# Substitutions in a nanobody against an integron gene cassette protein

A helical surface that mixes greasy, polar and charged groups poses a chemical problem: a binder must cover the nonpolar parts without stranding polar atoms away from water. The site here, on an integron gene cassette protein from Alteromonadaceae, is such a surface, and the binder is a 113-residue nanobody. All structures and binding effects described here are computed predictions, not experimental findings.

Target sequence: MNRPHSRADHARRNTRRNPLRKSNSAQYENIDKQILALHQAMVKKLIAKPELRQHVIDTIELRYANGQLRHGGYLVWSCLMECIDDTPDSFIEGVLADTPQMRKLRRRTPFVNVLTEQEREQALLG

Starting nanobody: EVQLVESGGGVVQPGGSLRLSCVASRISIKNSIMAWYRQTPGNQRDWLATILTGSLTKYADSVKGRFTVSRDNAKNTVYLQMNSLRPEDTALYYCRDFDNDYWGQGTLVTVSS

The predicted pose of the binder on its target:
Amino acid sequence: MNRPHSRADHARRNTRRNPLRKSNSAQYENIDKQILALHQAMVKKLIAKPELRQHVIDTIELRYANGQLRHGGYLVWSCLMECIDDTPDSFIEGVLADTPQMRKLRRRTPFVNVLTEQEREQALLG
Amino acid sequence: EVQLVESGGGVVQPGGSLRLSCVASRISIKNSIMAWYRQTPGNQRDWLATILTGSLTKYADSVKGRFTVSRDNAKNTVYLQMNSLRPEDTALYYCRDFDNDYWGQGTLVTVSS
């Protein structure tokens, strides 16, 4: 009987069960909001700076070739990158879509090295 | 569980047209990324067309200009309009959503004299 106790242990255990679950759920929602905020900045920059697009395209192709991106995700990211010049509003809408499928895709975004550290910090501030 | 049912296949002469349908249940196609594939015996499945959320579409070069993908959200149905059909379009045709890892039975299209 070596449990240091009693109310503190029970409160901590109960609190950990309930608040950790709610805290984890709020953390995941916060993470997806941060990812979305980053993509809001990244779509603008990719439209404005065509020289960054080839690195994104290369990332998509590499991940697909290595089995790190499933065929459906490959088609979506490829389609979005092909439309930037002709229909930039469709590119923005597609990348930022509030759907479960697009949230999954943004979590493993091929938009690597698009933002500088300063730009990333600015996007997360709001 | 998500169910996708393809239909509209049949026998058609070269130069003819068919419209395939894909009726979805347990998902809303309005919020889904949908695609069409086809397969001939002994070969891998070939991607044909994708329709993203909204109306943005992408086509394989082999069908561009002849095939059109569209959706009817009220009927929860995705369509593939196939025009100027050729004998090499003979295949089993499948639709898929983005997250679906299985293949159904598909719908058979035969283009022959």

Residues are numbered sequentially along each chain, not by an antibody scheme. In the starting model, the nanobody's framework residues Tyr37 and Trp47 meet target His71, its CDR2 loop lies along target Cys79 to Ser90, and its CDR3 loop reaches toward target Gly72 and Gln101. Each variant is made from the running best and compared with it.

## Variant 1: p.Lys58Trp

Under p.Lys58Trp, predicted binding to the target is worse. Lys58, in CDR2, packs against target Cys79 and Glu82 and forms a salt bridge with the latter. Tryptophan is bulky and uncharged, so losing that pairing is a plausible cause, although the variant has no reliable pose to inspect. Lys58 stays.

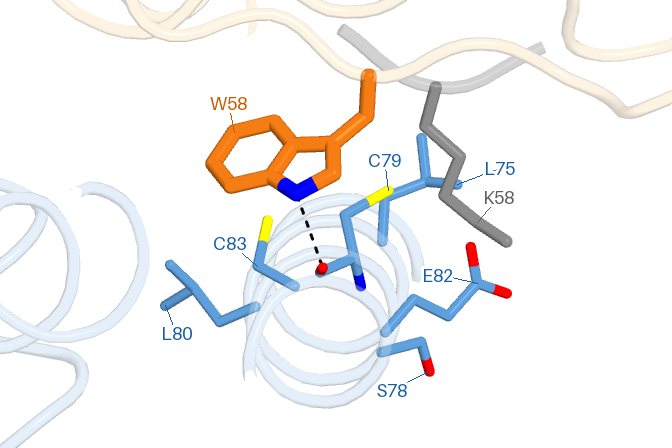
The p.Lys58Trp site near target Cys79 and Glu82, with the old side chain in gray, the new one in orange and target residues in blue. Only one of the repeated predictions is pictured each time, with dashes for its possible hydrogen bonds; the text follows the consensus of the predictions, so the two can differ.

## Variant 2: p.Thr57Val

After p.Thr57Val, the predicted affinity is lower. Thr57, in CDR2, only grazes target Cys79, and valine swaps its hydroxyl for a methyl of similar size. The model cannot place the variant with confidence, and so faint a contact does not explain why. Threonine is kept.

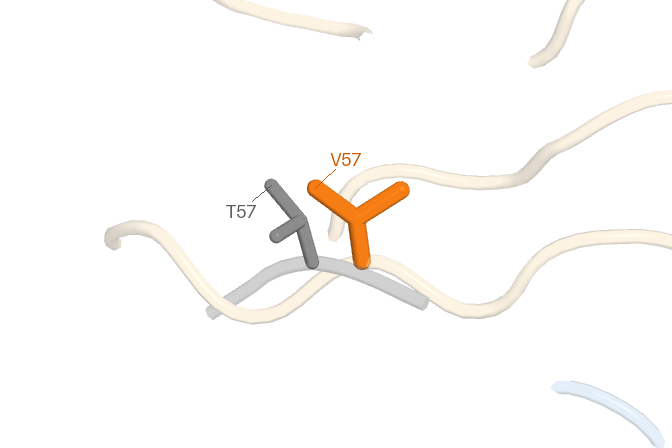
The p.Thr57Val site, with no target residue close enough to be drawn.

## Variant 3: p.Asp99Tyr

The p.Asp99Tyr variant is predicted to bind more weakly than the running best. Asp99, in CDR3, forms a salt bridge with target Lys104, which a neutral aromatic ring cannot reproduce. No dependable pose emerges, leaving charge and size as possible causes. The substitution is dropped.

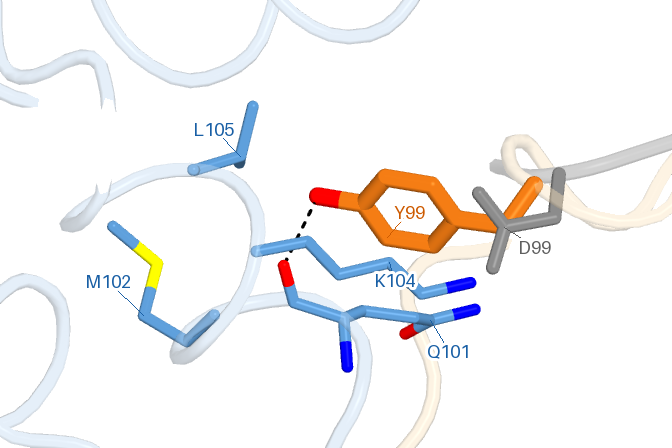
The p.Asp99Tyr site near target Gln101 and Lys104.

## Variant 4: p.Phe98Asp

If p.Phe98Asp is introduced, the target is expected to find the nanobody a looser partner. Phe98, in CDR3, rests on target Gly72, Gly73, Gln101 and Leu105. Glycines leave a helix surface open to a flat ring, whereas aspartate would cover less of it and be costly to strip of water. The variant's placement is uncertain, and Phe98 remains.

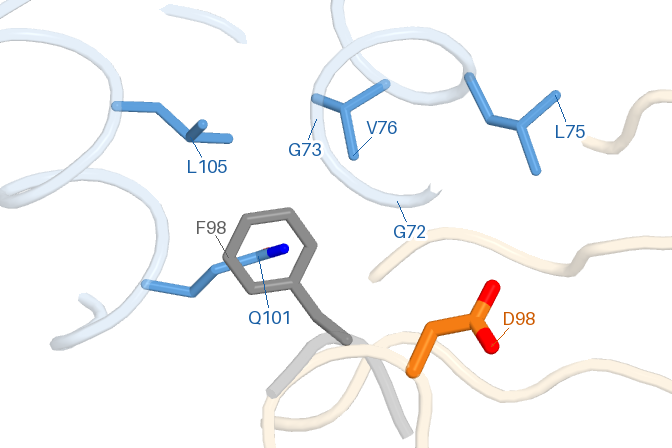
The p.Phe98Asp site among target Gly72, Gly73, Gln101 and Leu105.

## Variant 5: p.Leu52Tyr

For p.Leu52Tyr, the affinity prediction is a decline from the running best. Leu52, in CDR2, sits against target Cys79 and Leu80, a nonpolar patch well matched to an aliphatic side chain. Tyrosine may be too long or too polar at its tip, though there is no trustworthy pose to check. Leucine is retained.

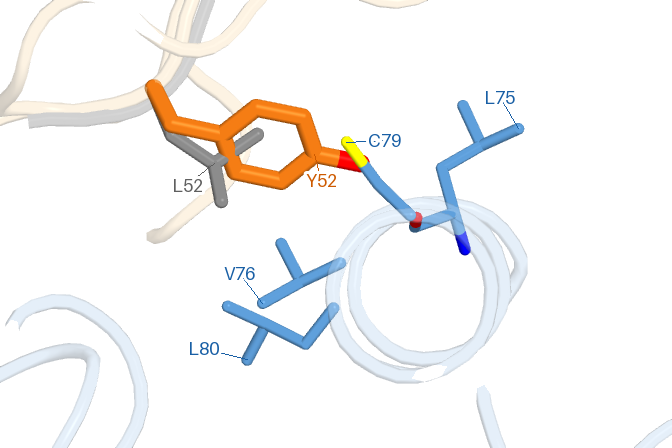
The p.Leu52Tyr variant laid onto the earlier design's pose, near target Cys79 and Leu80.

## Variant 6: p.Asp99Gln

The p.Asp99Gln substitution weakens predicted binding. Glutamine is polar but lacks the charge that pairs Asp99 with target Lys104, and the binding geometry is again unresolved. Since this smaller neutral residue also loses, tyrosine's bulk is probably not the whole story. The starting design is still the running best.

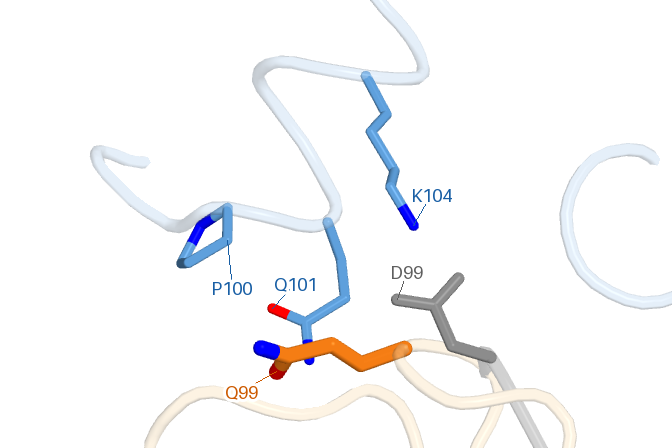
The p.Asp99Gln variant laid onto the earlier design's pose, near target Gln101 and Lys104.

## Variant 7: p.Ile33Asn

Under p.Ile33Asn, predicted binding is far better. Ile33, in CDR1, packs against target Val76, while the smaller, polar asparagine scarcely reaches it. The new contacts appear elsewhere: nanobody Leu52 gains target Val76, Lys58 gains target Ser78, and Phe98 gains target Leu75.

One reading is that isoleucine props the surfaces apart, and that removing its branched bulk lets the other loops settle onto the helix. A hydrophobic contact can look useful by itself while hindering its neighbours. This variant becomes the running best.

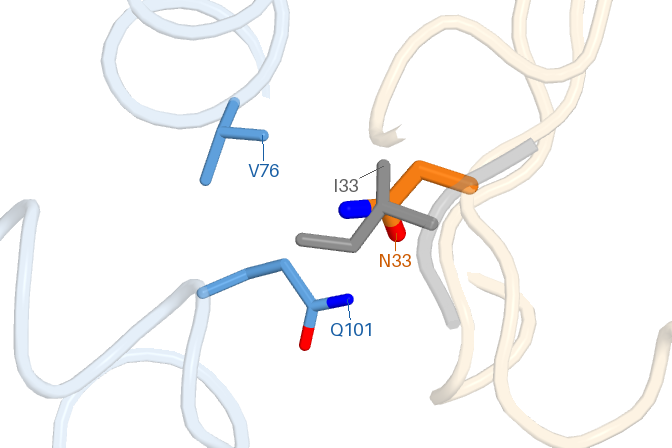
The p.Ile33Asn site with target Val76 and Gln101.

## Variant 8: p.Gly54Val

After p.Gly54Val, the predicted affinity is higher. Gly54, in CDR2, has no lasting contact with the target, whereas valine packs against target Glu93 and Gly94. A compact nonpolar group can lie on the exposed backbone at a glycine and against the carbon stem of a glutamate, which probably accounts for the gain. Val54 joins Asn33 in the running best.

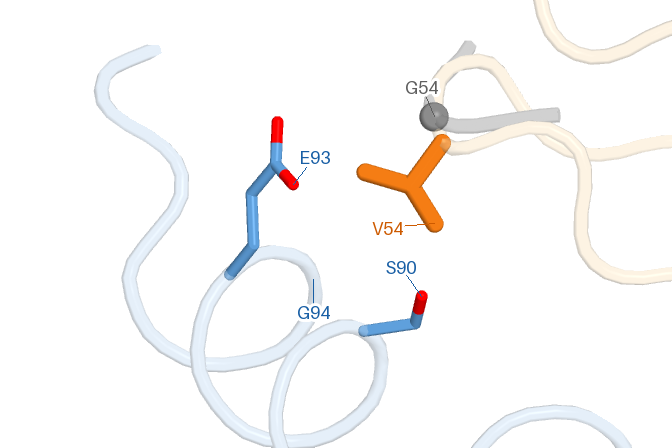
The p.Gly54Val site beside target Ser90, Glu93 and Gly94.

## Variant 9: p.Phe98Leu

The p.Phe98Leu variant is computed to bind more weakly than the running best. In the current pose, Phe98 covers target Gly72, Leu75 and Val76, and leucine keeps only the first two. Nanobody Asn33 picks up Val76, and nanobody Asn100 hydrogen bonds to target Gln101, but these apparently do not replace the ring's broad coverage. Phe98 stays.

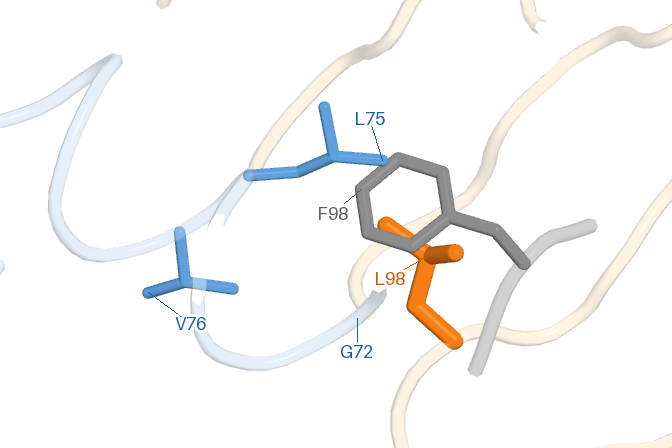
The p.Phe98Leu site against target Gly72, Leu75 and Val76.

## Variant 10: p.Thr57Ile

With p.Thr57Ile built in, the nanobody is predicted to be a looser partner. Both side chains merely brush target Cys79, so the contacts offer no explanation. Isoleucine and valine both keep threonine's branching while losing its hydroxyl, which suggests that this group matters, perhaps to the loop's own shape or hydration. Thr57 is retained.

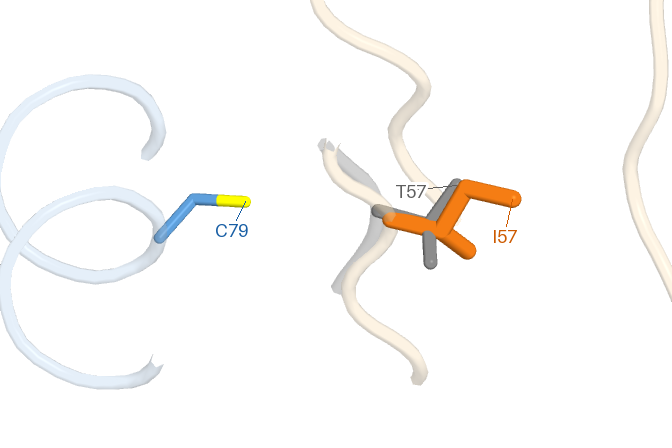
The p.Thr57Ile site near target Cys79.

## Variant 11: p.Arg96Leu

For p.Arg96Leu, the affinity prediction is a steep decline from the running best. Arg96, at the base of CDR3, makes only marginal contact with target His71, and leucine makes no stable contact at all. Nanobody Asn33 gains packing on target Val76 and a backbone hydrogen bond to target Gln101, which also bonds to nanobody Asp97.

These changes do not account for so large a loss. Arginine may instead support the loop's conformation among the nearby nanobody aspartates. It is kept.

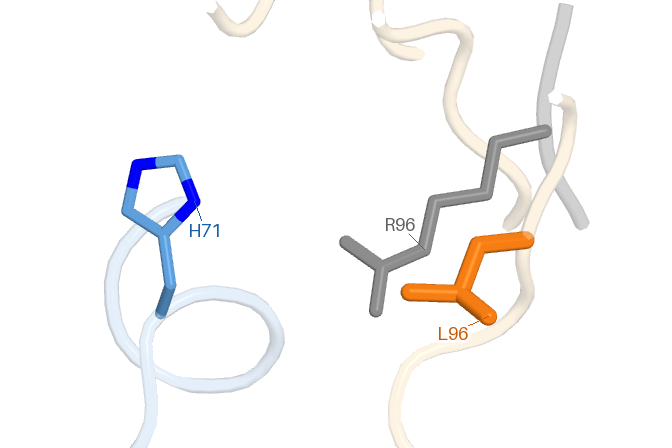
The p.Arg96Leu site near target His71.

## Variant 12: p.Val54Leu

The p.Val54Leu substitution leaves predicted binding essentially unchanged. Leucine keeps valine's contact with target Glu93 but loses the one with target Gly94. The position seems to accept either aliphatic side chain, with no reward for extra length. The running best keeps valine.

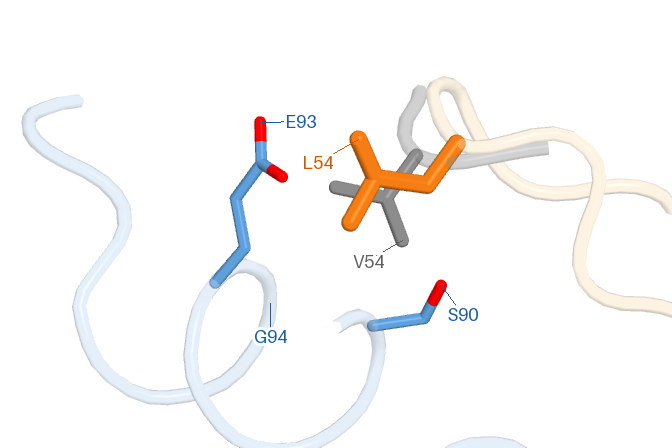
The p.Val54Leu site beside target Ser90, Glu93 and Gly94.

## Variant 13: p.Asp99Asn

Under p.Asp99Asn, predicted binding is worse. In the running best, Asp99 packs against target Gln101 and no longer shows its original salt bridge. Asparagine hydrogen bonds to that glutamine's backbone. Nanobody Asn33 gains a hydrogen bond to Gln101 and packing on target Val76, while nanobody Phe98 loses Val76.

Because the shape hardly changes, the charge seems to matter even without a direct partner, perhaps by positioning CDR3. Aspartate stays.

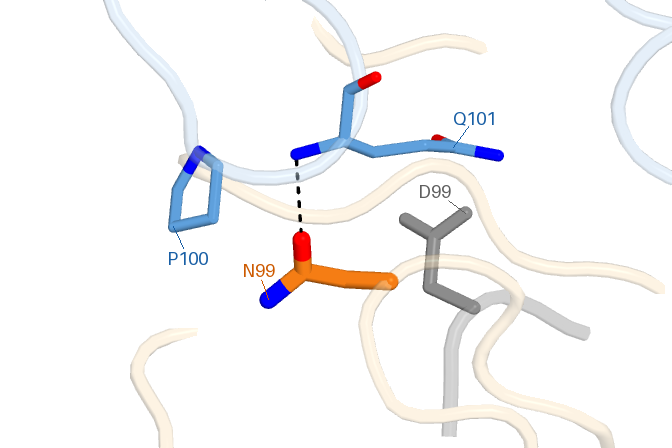
The p.Asp99Asn site next to target Pro100 and Gln101.

## Variant 14: p.Asp99Tyr

After p.Asp99Tyr, now made alongside Asn33 and Val54, the predicted affinity is lower. The ring extends aspartate's packing on target Gln101 to target Pro100. As in the previous variant, however, nanobody Phe98 gives up target Val76, while nanobody Asn33 meets Val76 and hydrogen bonds to Gln101. Every neutral replacement tried here loses, consistent with a role for the negative charge. The substitution is not carried forward.

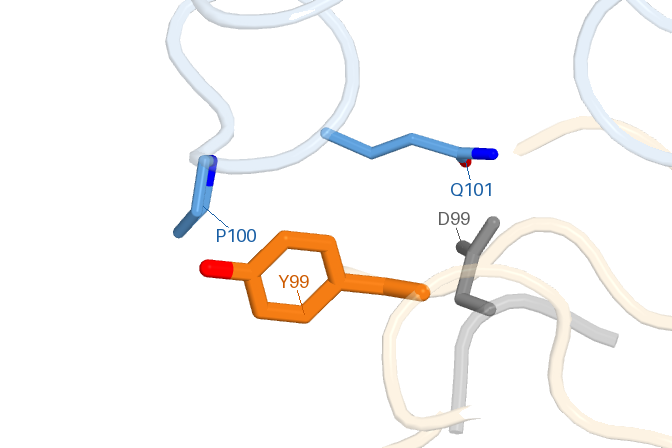
The p.Asp99Tyr site next to target Pro100 and Gln101.

## Variant 15: p.Leu52Asp

The p.Leu52Asp variant is predicted to bind far more weakly than the running best. Leu52 by now contacts target Val76, Cys79 and Leu80. A carboxylate there would give up water without finding a compensating charge, a likely reason that the model settles on no convincing arrangement. Leu52 remains.

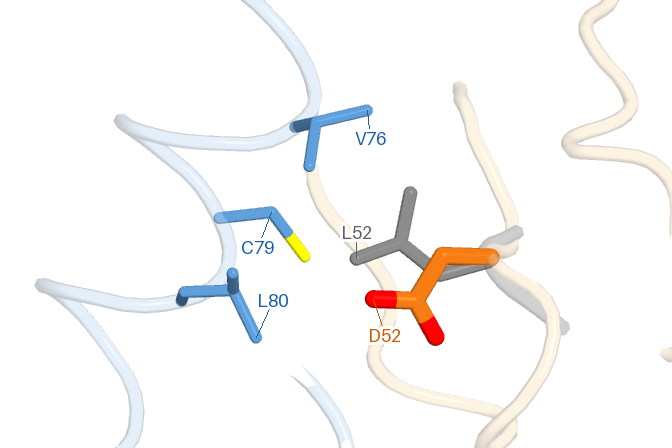
The p.Leu52Asp variant laid onto the earlier design's pose, near target Val76, Cys79 and Leu80.

## Variant 16: p.Phe98Tyr

If p.Phe98Tyr is introduced, the target is expected to find the nanobody a much looser partner. Tyrosine touches the same target residues as phenylalanine, Gly72, Leu75 and Val76, and nanobody Asn33 adds a contact with Val76. The contacts alone therefore do not explain the drop. The added hydroxyl may be crowded or lack a hydrogen-bonding partner. Phenylalanine is kept.

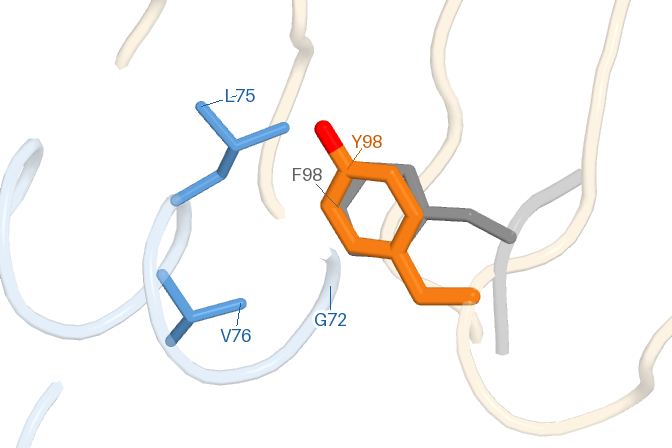
The p.Phe98Tyr site against target Gly72, Leu75 and Val76.

## Variant 17: p.Leu52Gln

For p.Leu52Gln, the affinity prediction is a large decline from the running best. Leucine's packing on target Val76, Cys79 and Leu80 gives way to a complex that cannot be modelled reliably. Glutamine is neutral and close to leucine in size, so, taken with tyrosine and aspartate, it suggests that this patch rejects polar groups generally. Leucine stays.

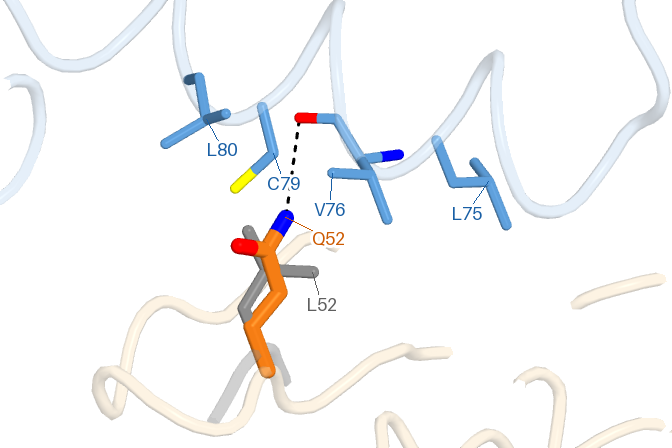
The p.Leu52Gln site near target Val76, Cys79 and Leu80.

## Variant 18: p.Leu56Met

The p.Leu56Met substitution leaves predicted binding about the same. Leu56, in CDR2, packs against target Cys83 and Ser90, and flexible methionine also reaches target Leu80 and Phe91. The wider contact brings no net benefit, possibly because ordering a long side chain has its own cost. The running best is unchanged.

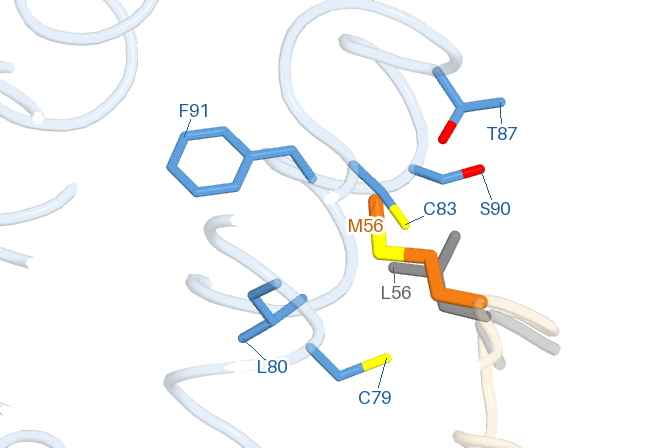
The p.Leu56Met site among target Leu80, Cys83, Ser90 and Phe91.

## Variant 19: p.Leu56Ala

Under p.Leu56Ala, predicted binding is better. Alanine keeps leucine's contact with target Cys83 and gives up target Ser90. Nanobody Val54 now packs against that serine and forms a backbone hydrogen bond with it. A small residue at position 56 seems to let the loop approach more closely than leucine or methionine allows. This variant becomes the running best.

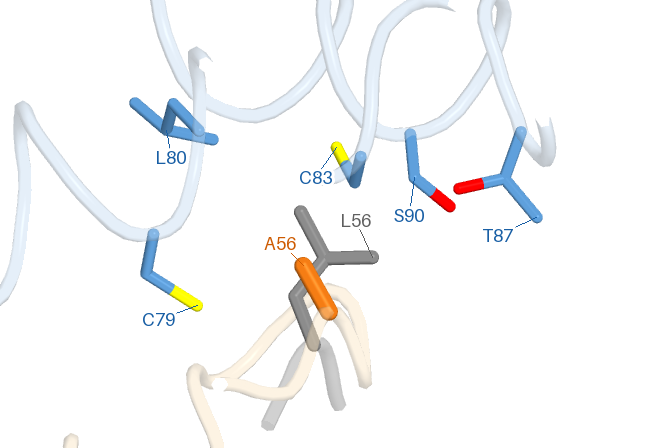
The p.Leu56Ala site near target Cys83 and Ser90.

## The resulting design

The best design overall is p.Ile33Asn/p.Gly54Val/p.Leu56Ala. It is predicted to bind far better than the starting nanobody, and its interface is modelled with confidence.

Final nanobody: EVQLVESGGGVVQPGGSLRLSCVASRISIKNSNMAWYRQTPGNQRDWLATILTVSATKYADSVKGRFTVSRDNAKNTVYLQMNSLRPEDTALYYCRDFDNDYWGQGTLVTVSS

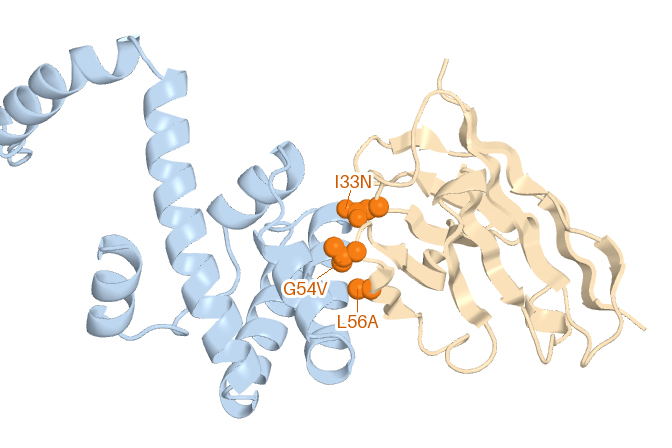
The whole final complex, with the target in pale blue, the nanobody in pale orange and side chains that differ from the start as orange spheres.

## What this target wants from a binder

The predictions favor a nonpolar core on the target helix that runs through Gly72, Leu75, Val76, Cys79 and Leu80. Nanobody Leu52 and Phe98 supply it: position 52 prefers leucine to every polar alternative tried, and position 98 prefers an unsubstituted ring. Beside them, nanobody Lys58 pairs with target Glu82. Framework Tyr37 hydrogen bonds to target His71, and framework Trp47 covers target His71 and Leu75, though neither framework position is varied here.

Around that core, the models favor room for a close approach, with asparagine over isoleucine at nanobody position 33 and alanine at position 56. Position 54 benefits from valine or leucine facing target Glu93. Nanobody Thr57, Arg96 and Asp99 are best retained despite their modest contacts.

The changes to avoid, according to these predictions, are polar groups at nanobody positions 52 and 98, loss of charge at 58, 96 or 99, and loss of the hydroxyl at 57. Added bulk or an extra hydrogen bond is no guarantee of stronger predicted binding, so each substitution should be judged by how the whole interface settles around it.